Engineer: The target is a tetratricopeptide repeat protein from Planctomycetota, possibly just one domain of it, and the binder is a nanobody.

Target sequence: MSEIETLVAQQKWKRAQALLQRELLSSPTDHWVWFTLSLTYYEQKQYEQALECSKRAVQLQPDCPLALWHYAGALSMTGREEAAVAIWTVLLEMDIKQVAHGDCGEGMDWALRLINDVQYRLGRYFQRRGKTDLACAAFEKYLHNRAHGVESTYDQRPVKAYLAGTRVAR

Starting binder: QVQLVESGGGLVQAGDSLRLSCAASGRGVRHYPMGWFRQAPGKERERVASIGALGDFTDYADSVKGRFTISRDNAKRTLYLQMNTLKPEDTAVYYCAAEDILGDTYWGQGTQVTVSS

In silico complex, binder last:
Amino acid sequence: MSEIETLVAQQKWKRAQALLQRELLSSPTDHWVWFTLSLTYYEQKQYEQALECSKRAVQLQPDCPLALWHYAGALSMTGREEAAVAIWTVLLEMDIKQVAHGDCGEGMDWALRLINDVQYRLGRYFQRRGKTDLACAAFEKYLHNRAHGVESTYDQRPVKAYLAGTRVAR
Amino acid sequence: QVQLVESGGGLVQAGDSLRLSCAASGRGVRHYPMGWFRQAPGKERERVASIGALGDFTDYADSVKGRFTISRDNAKRTLYLQMNTLKPEDTAVYYCAAEDILGDTYWGQGTQVTVSS
């Protein structure tokens, strides 16, 4: 594990950022450096800088699931949520084996979790916009995956409460 | 790499309806937000209507709300603009637009709509 990866795992964002900025001097076309730098900006709430870095990563490697995920996150946090939805739909259409074992892939468990987190983000997006049928479809897929052992960054309890509420209303 | 081709323009009378179509081609275009813009002579191009990648969200310029309807058919990769109750002030070249995931905008060549009083 590189020093940068260690610092990221320890959430030492400023220190990781400094090393990543130096790494760009020798590796300016490495999309991993760009989306990892984006992560350090994102976690420091510097969302416009995160957006710029993650966009560069996607330009360099448009099929990288991690680059796409970081870019969608930065788009969402900078008020460009429709653009984030476009990327989330791209991620959902990717072959799961390519996500798991392709460029930047970290295995099947990781890939399934990433895709399930996208389902959650889409469900919340539709929920906030009052698109009940679309929200329920995304959340039902999210809960189906959770019931089959797929992890997620997000708690399933609010999702279960939401779906129970929509069934009672009709 | 994305190509957009508008059709359906023409000369109509005030109060008439017209339906514009935009055939989209290119990798990934079904994921792109799309919209209709128009440019009257001597004026800047203005947004008429926009639609999200899933058809889940539409937005309209105030001047066309209630008269125009944007829709899309992702299976046919086609964007539509239904224009009802046309007015002379709707006279313009109408452009189809698509925004890729990187934020780059692609434009069609445009189709003329002329509304006579």

Where is the site?

Analyst: It is mostly helical, mixing hydrophobic side chains such as the target's Val58, Ile87 and Phe126 with charged ones such as Glu82 and Glu93. Numbering runs sequentially along each chain, not by an antibody scheme. All structures and outcomes here are computed predictions, with no binding measured.

Engineer: Each mutation is in the binder, and each mutant is compared with the baseline, the best design so far. What would you anticipate for p.Ile101Pro?

Analyst: A predicted decline. Ile101 in CDR3 rests against the target's Ile87 and hydrogen-bonds through its backbone to Tyr71. With proline, no reliable complex emerges. Its ring may constrain the loop and fit the hydrophobic surface less well.

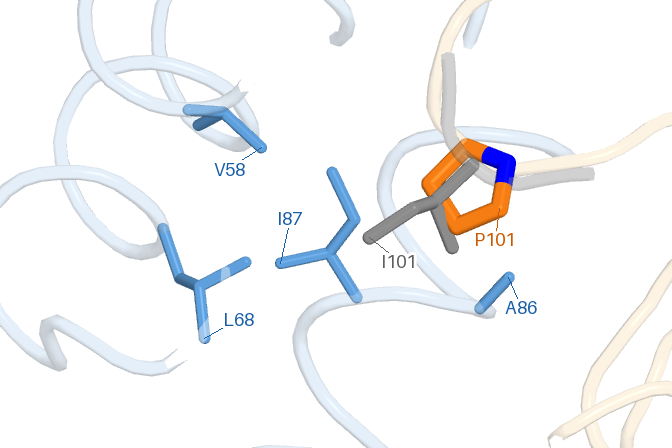
The p.Ile101Pro mutation near the target's Val58, Leu68, Ala86 and Ile87, with the old side chain gray, the new one orange and target residues blue. Throughout, dashed lines are the polar contacts of just the one model drawn; a bond that most other predictions lack is treated as absent in the text.

Engineer: Does p.Phe57Tyr enhance binding?

Analyst: Yes, in the prediction, and it becomes the baseline. Phe57 in CDR2 lies against the target's Glu82. Tyrosine keeps that contact and also reaches Arg129. A ring with a polar tip plausibly suits these charged neighbours.

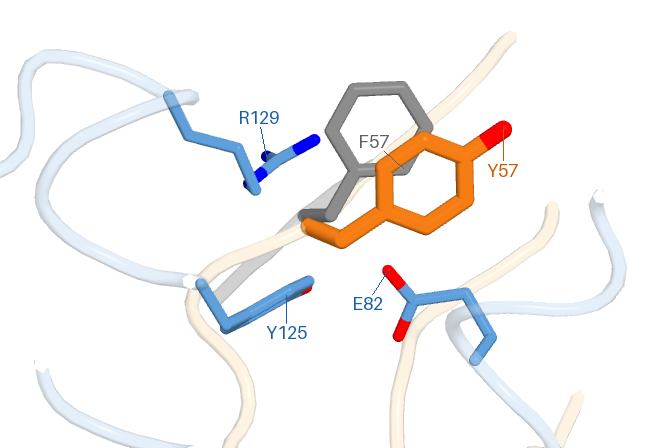
The p.Phe57Tyr mutation beside the target's Glu82, Tyr125 and Arg129.

Engineer: Is binding gained or reduced with p.Tyr57Ile?

Analyst: Reduced, as modelled, so Tyr57 stays. Isoleucine still touches the target's Glu82 and Arg129, so the contacts alone don't explain the drop. The ring and hydroxyl may matter more than simply reaching those residues.

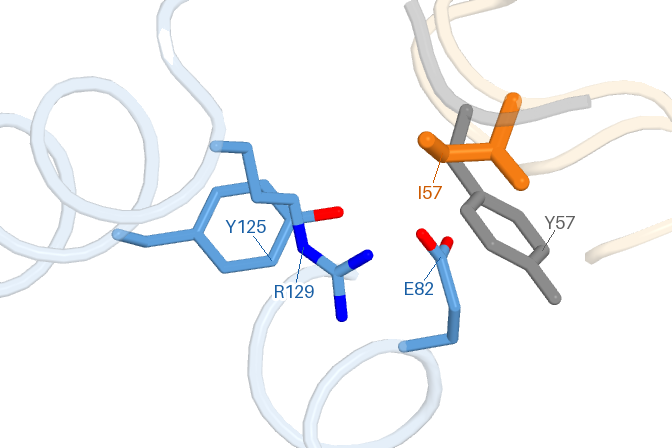
The p.Tyr57Ile mutation with the target's Glu82, Tyr125 and Arg129.

Engineer: Does binding get worse or better with p.Asp56Asn?

Analyst: Far worse, the prediction says. Asp56 in CDR2 hydrogen-bonds to the target's Tyr125 and leans on Phe126, while the mutant has no dependable placement. Asparagine is similar in size but neutral, suggesting that the charge matters, perhaps because the target's Arg129 and Lys131 are nearby.

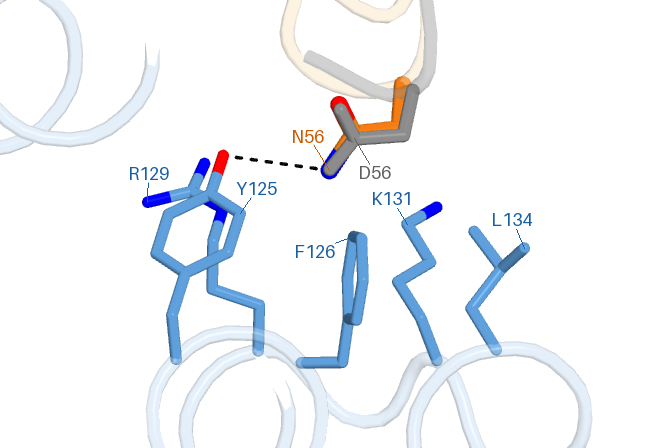
The p.Asp56Asn mutation among the target's Tyr125, Phe126, Arg129, Lys131 and Leu134.

Engineer: Tell me plainly whether p.Pro33Thr helps or harms.

Analyst: It harms predicted binding. Pro33 in CDR1 sits against the target's Ala86, whereas threonine makes no consistent contact. A small polar side chain seems a poor substitute for that nonpolar packing.

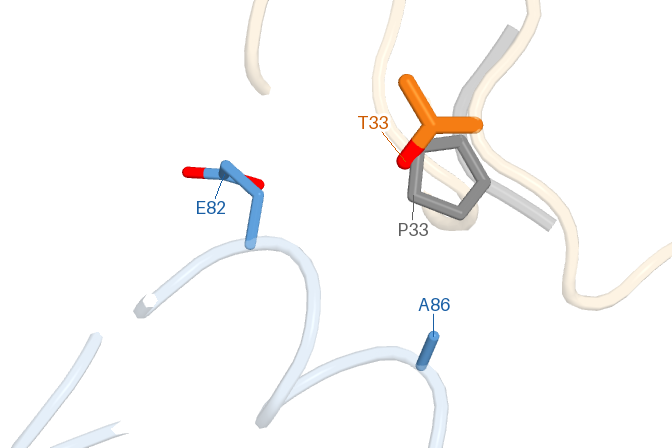
The p.Pro33Thr mutation near the target's Glu82 and Ala86.

Engineer: What would you expect from p.Thr58Tyr?

Analyst: A decline in computed binding. Neither threonine nor tyrosine at this CDR2 position engages the target consistently, so the contacts offer no explanation.

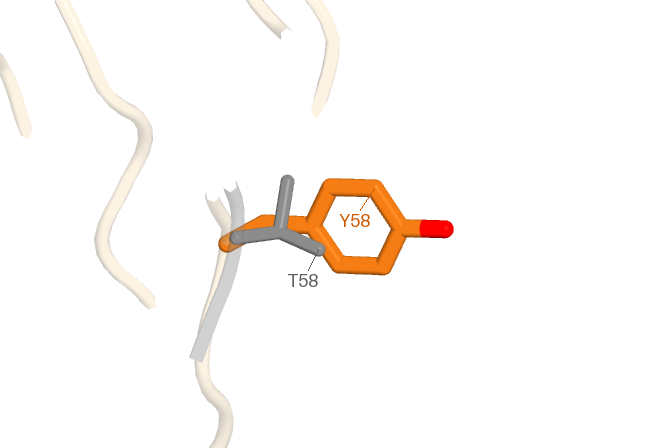
The p.Thr58Tyr mutation, with no target residue close enough to draw.

Engineer: Does p.Ile101Phe strengthen binding?

Analyst: No, it greatly reduces predicted binding. Where isoleucine meets the target's Ile87 and makes its backbone bond to Tyr71, phenylalanine gives no credible arrangement. Taken with proline, this suggests that shape matters here and being nonpolar is not enough.

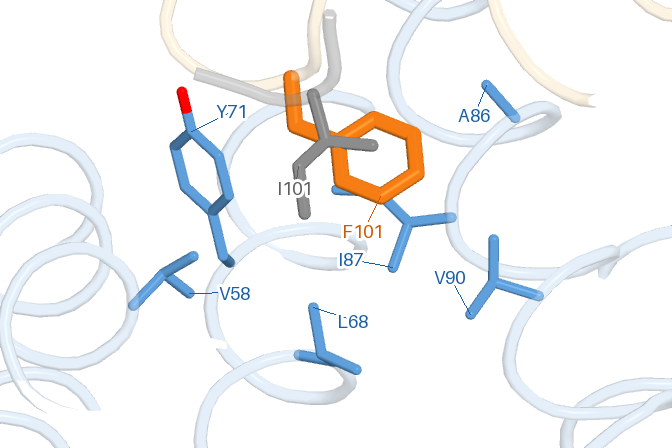
The p.Ile101Phe mutation amid the target's Val58, Leu68, Tyr71, Ala86, Ile87 and Val90.

Engineer: Is binding gained or reduced with p.His31Tyr + p.Ile101Val?

Analyst: Sharply reduced, in the model. His31 in CDR1 hydrogen-bonds to the target's Thr89 and Glu93 and presses against both, as well as Val90. Tyrosine changes that geometry, while valine shortens the side chain facing Ile87. The mutant cannot be placed with confidence, and either mutation could be responsible.

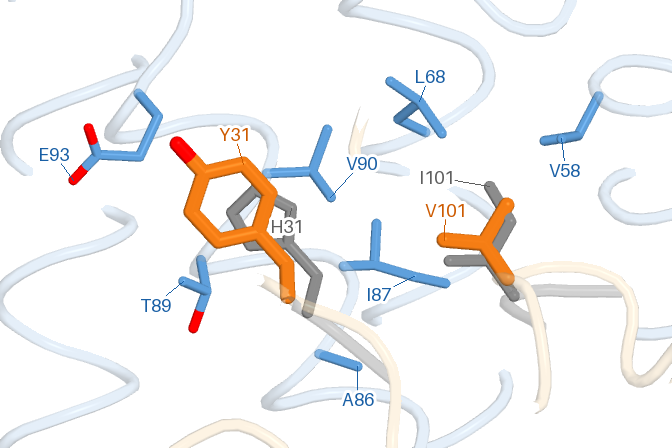
The p.His31Tyr + p.Ile101Val mutations with the target's Val58, Leu68, Ala86, Ile87, Thr89, Val90 and Glu93.

Engineer: Is binding worse or better with p.Leu54Glu + p.Leu102Lys?

Analyst: Much worse, by prediction. Leu54 in CDR2 nestles against the target's Val85, Thr89 and Phe126. Leu102 in CDR3 lies along Lys55, Val58, Gln59 and Tyr71, with a backbone hydrogen bond to Lys55. The mutant yields no trustworthy complex. Burying charge at either spot is probably costly, though the effects can't be separated.

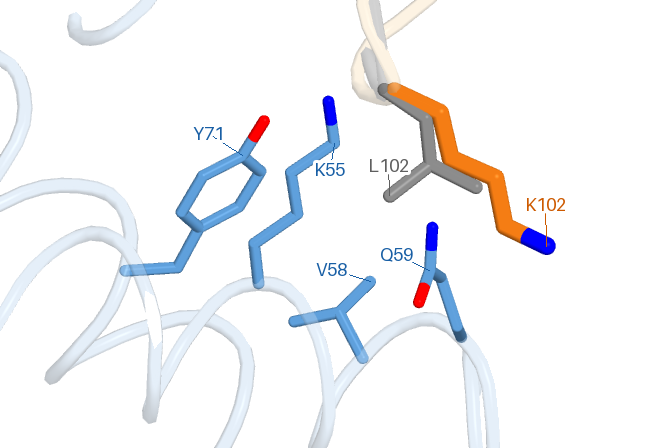
The p.Leu102Lys mutation near the target's Lys55, Val58, Gln59 and Tyr71, with the mutant laid onto the earlier design's pose.

Engineer: Does p.Leu102Ser help or harm?

Analyst: It harms modelled binding severely, leaving the binder's position uncertain. Serine could in principle keep the backbone bond to the target's Lys55, so the likelier loss is leucine's coverage of Val58, Gln59 and Tyr71.

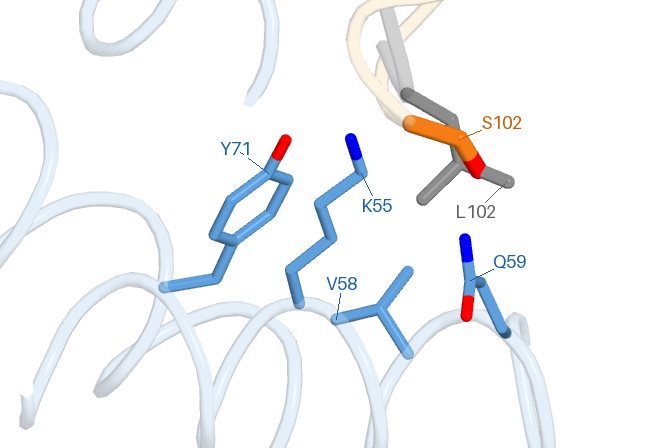
The p.Leu102Ser mutation beside the target's Lys55, Val58, Gln59 and Tyr71.

Engineer: What do you anticipate for p.His31Phe + p.Gly52Asn?

Analyst: A predicted decline. Phe31 contacts the target's Val85, Ala86, Thr89 and Phe126 but gives up histidine's hydrogen bonds. Position 52 in CDR2 only grazes Glu82, before and after. Elsewhere, the binder's Arg27 gains a salt bridge to the target's Asp63, but Leu54 loses Thr89 and Asp56 loses its bond to Tyr125. The new packing apparently fails to repay those losses, though neither mutation is isolated.

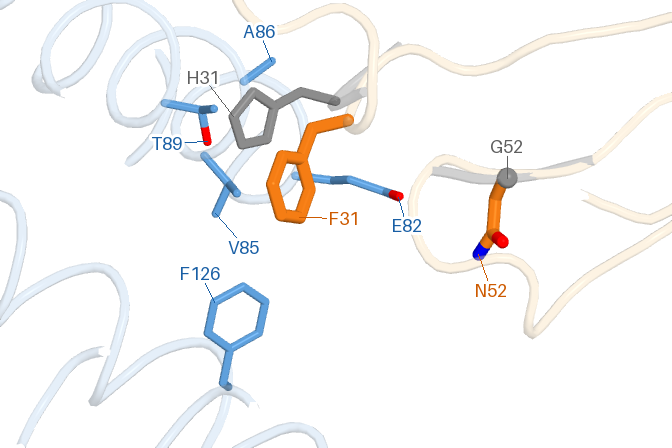
The p.His31Phe + p.Gly52Asn mutations near the target's Glu82, Val85, Ala86, Thr89 and Phe126, with the old binder laid onto the new pose.

Engineer: Does p.Arg30Lys enhance binding?

Analyst: No, predicted binding is essentially unaltered, and the baseline keeps arginine. Either side chain at this CDR1 position forms a salt bridge with the target's Glu93, which fits the similar result.

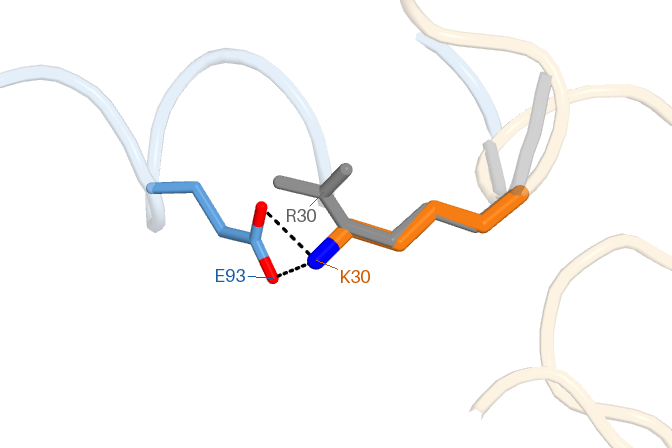
The p.Arg30Lys mutation facing the target's Glu93.

Engineer: Is binding gained or reduced with p.His31Ala?

Analyst: Greatly reduced, as computed, with no convincing complex. Alanine can neither hydrogen-bond to the target's Thr89 and Glu93 nor fill histidine's space beside Val90. This single mutation shows that His31 matters in its own right, probably for both its polarity and its fit.

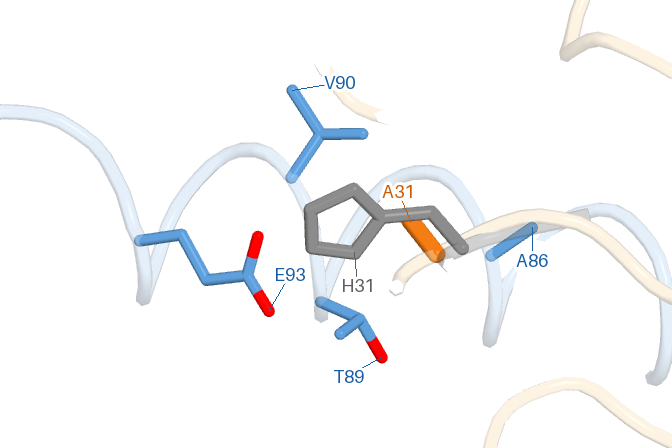
The p.His31Ala mutation near the target's Ala86, Thr89, Val90 and Glu93.

Engineer: Does binding get worse or better with p.Arg30His?

Analyst: Better, according to the prediction, and His30 joins Tyr57 in the baseline. The salt bridge to the target's Glu93 becomes a hydrogen bond, which alone doesn't explain the gain. Histidine is shorter and less flexible than arginine or lysine, so it may cost less to hold in place.

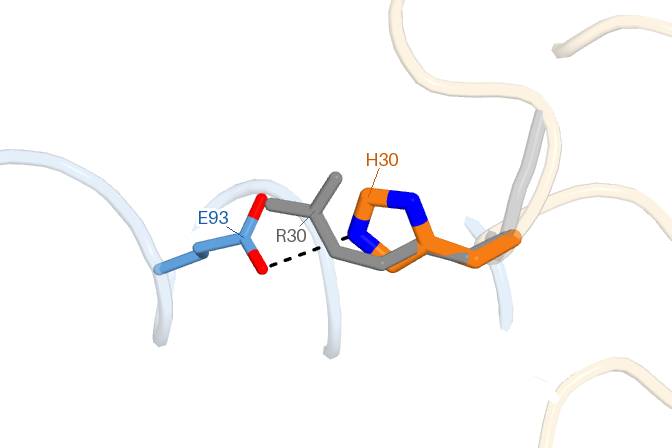
The p.Arg30His mutation facing the target's Glu93.

Engineer: Plainly, does p.Leu54Arg + p.Gly103Lys help or harm?

Analyst: It does major harm to predicted binding, and no reliable placement remains. Arginine brings charge to leucine's spot against the target's Val85, Thr89 and Phe126. Gly103 in CDR3 has no lasting target contact, but replacing it could reshape the loop. Both mutants with a charge at position 54 fare badly, though each carries another mutation.

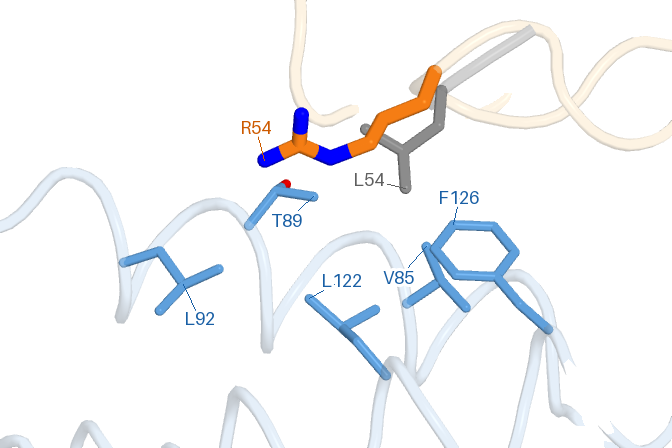
The p.Leu54Arg mutation among the target's Val85, Thr89, Leu92, Leu122 and Phe126, with the mutant laid onto the earlier design's pose.

Engineer: What outcome would you anticipate for p.Pro33Leu + p.Ala53Val?

Analyst: A predicted improvement, and both enter the baseline. Leu33 trades proline's contact with the target's Ala86 for Glu82 and Ala83. Val53 in CDR2 keeps alanine's contact with Ala86 and adds Thr89. The binder's Asp56 also no longer sits close to the like-charged Glu82 of the target. Fuller nonpolar packing and less repulsion may both help, but neither mutation can take the credit alone.

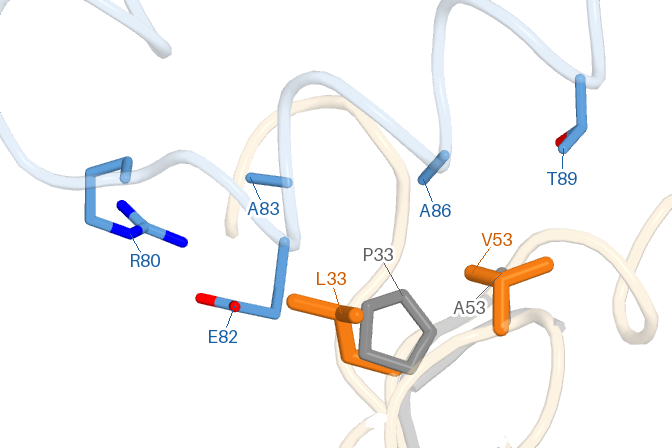
The p.Pro33Leu + p.Ala53Val mutations along the target's Arg80, Glu82, Ala83, Ala86 and Thr89.

Engineer: Does p.Leu102Phe enhance binding?

Analyst: No, it reduces modelled binding, so leucine stays. Phenylalanine keeps the backbone bond to the target's Lys55 and the contacts with Val58 and Gln59, but packs against Lys55 in place of Tyr71. Given the larger drop with serine, this spot seems to need hydrophobic bulk, preferably in leucine's shape.

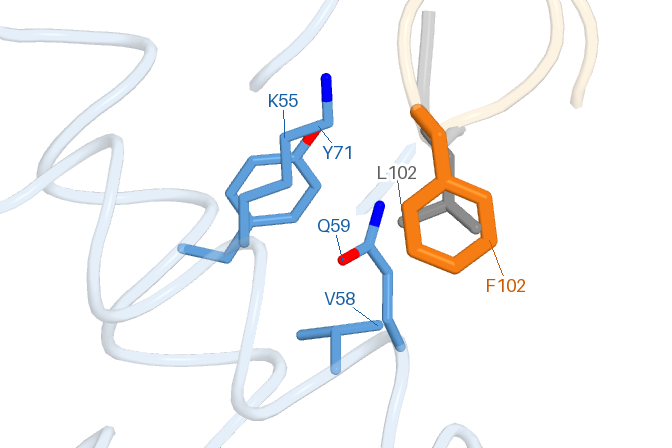
The p.Leu102Phe mutation beside the target's Lys55, Val58, Gln59 and Tyr71.

Engineer: Which design comes out best overall?

Analyst: The one carrying p.Arg30His + p.Pro33Leu + p.Ala53Val + p.Phe57Tyr. It is predicted to bind far better than the start, with a confidently modelled interface.

Its sequence is: QVQLVESGGGLVQAGDSLRLSCAASGRGVHHYLMGWFRQAPGKERERVASIGVLGDYTDYADSVKGRFTISRDNAKRTLYLQMNTLKPEDTAVYYCAAEDILGDTYWGQGTQVTVSS

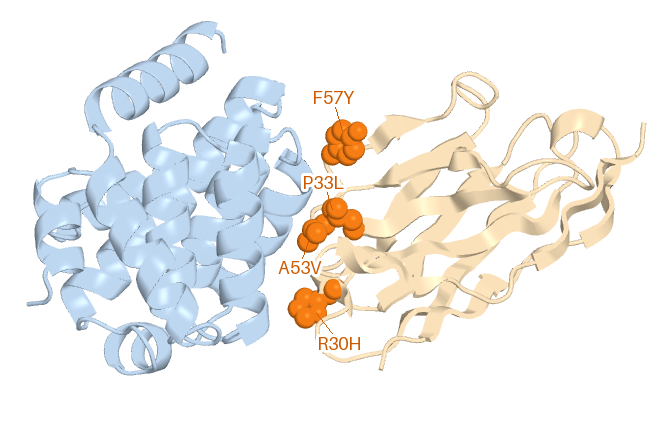
The whole final complex, with the target pale blue, the binder pale orange and the side chains that differ from the start as orange spheres.

Engineer: So what does this target want from a binder?

Analyst: The predictions favor closely fitted aliphatic side chains from all three loops. Binder Ile101 meets the target's Ile87, Leu102 covers Val58, Gln59 and Tyr71, and Leu54 lies on Val85, Thr89 and Phe126. Leu33 and Val53, favored as a pair, extend that packing. Backbone bonds from positions 101 and 102 hold CDR3 to the target's Tyr71 and Lys55.

They also favor specific polar partners: binder His31 for the target's Thr89 and Glu93, His30 for Glu93, a negatively charged Asp56 for Tyr125, and Tyr57 against Glu82 and Arg129. The binder's Glu99 forms a salt bridge with the target's Arg80 as well, though no mutant tests it.

They argue against removing the binder's His31 ring or Asp56 charge, against proline or phenylalanine at 101, serine or phenylalanine at 102, threonine at 33, isoleucine at 57 and tyrosine at 58. Charges at 54 and 102 also look unfavorable, although that evidence comes only from paired mutations.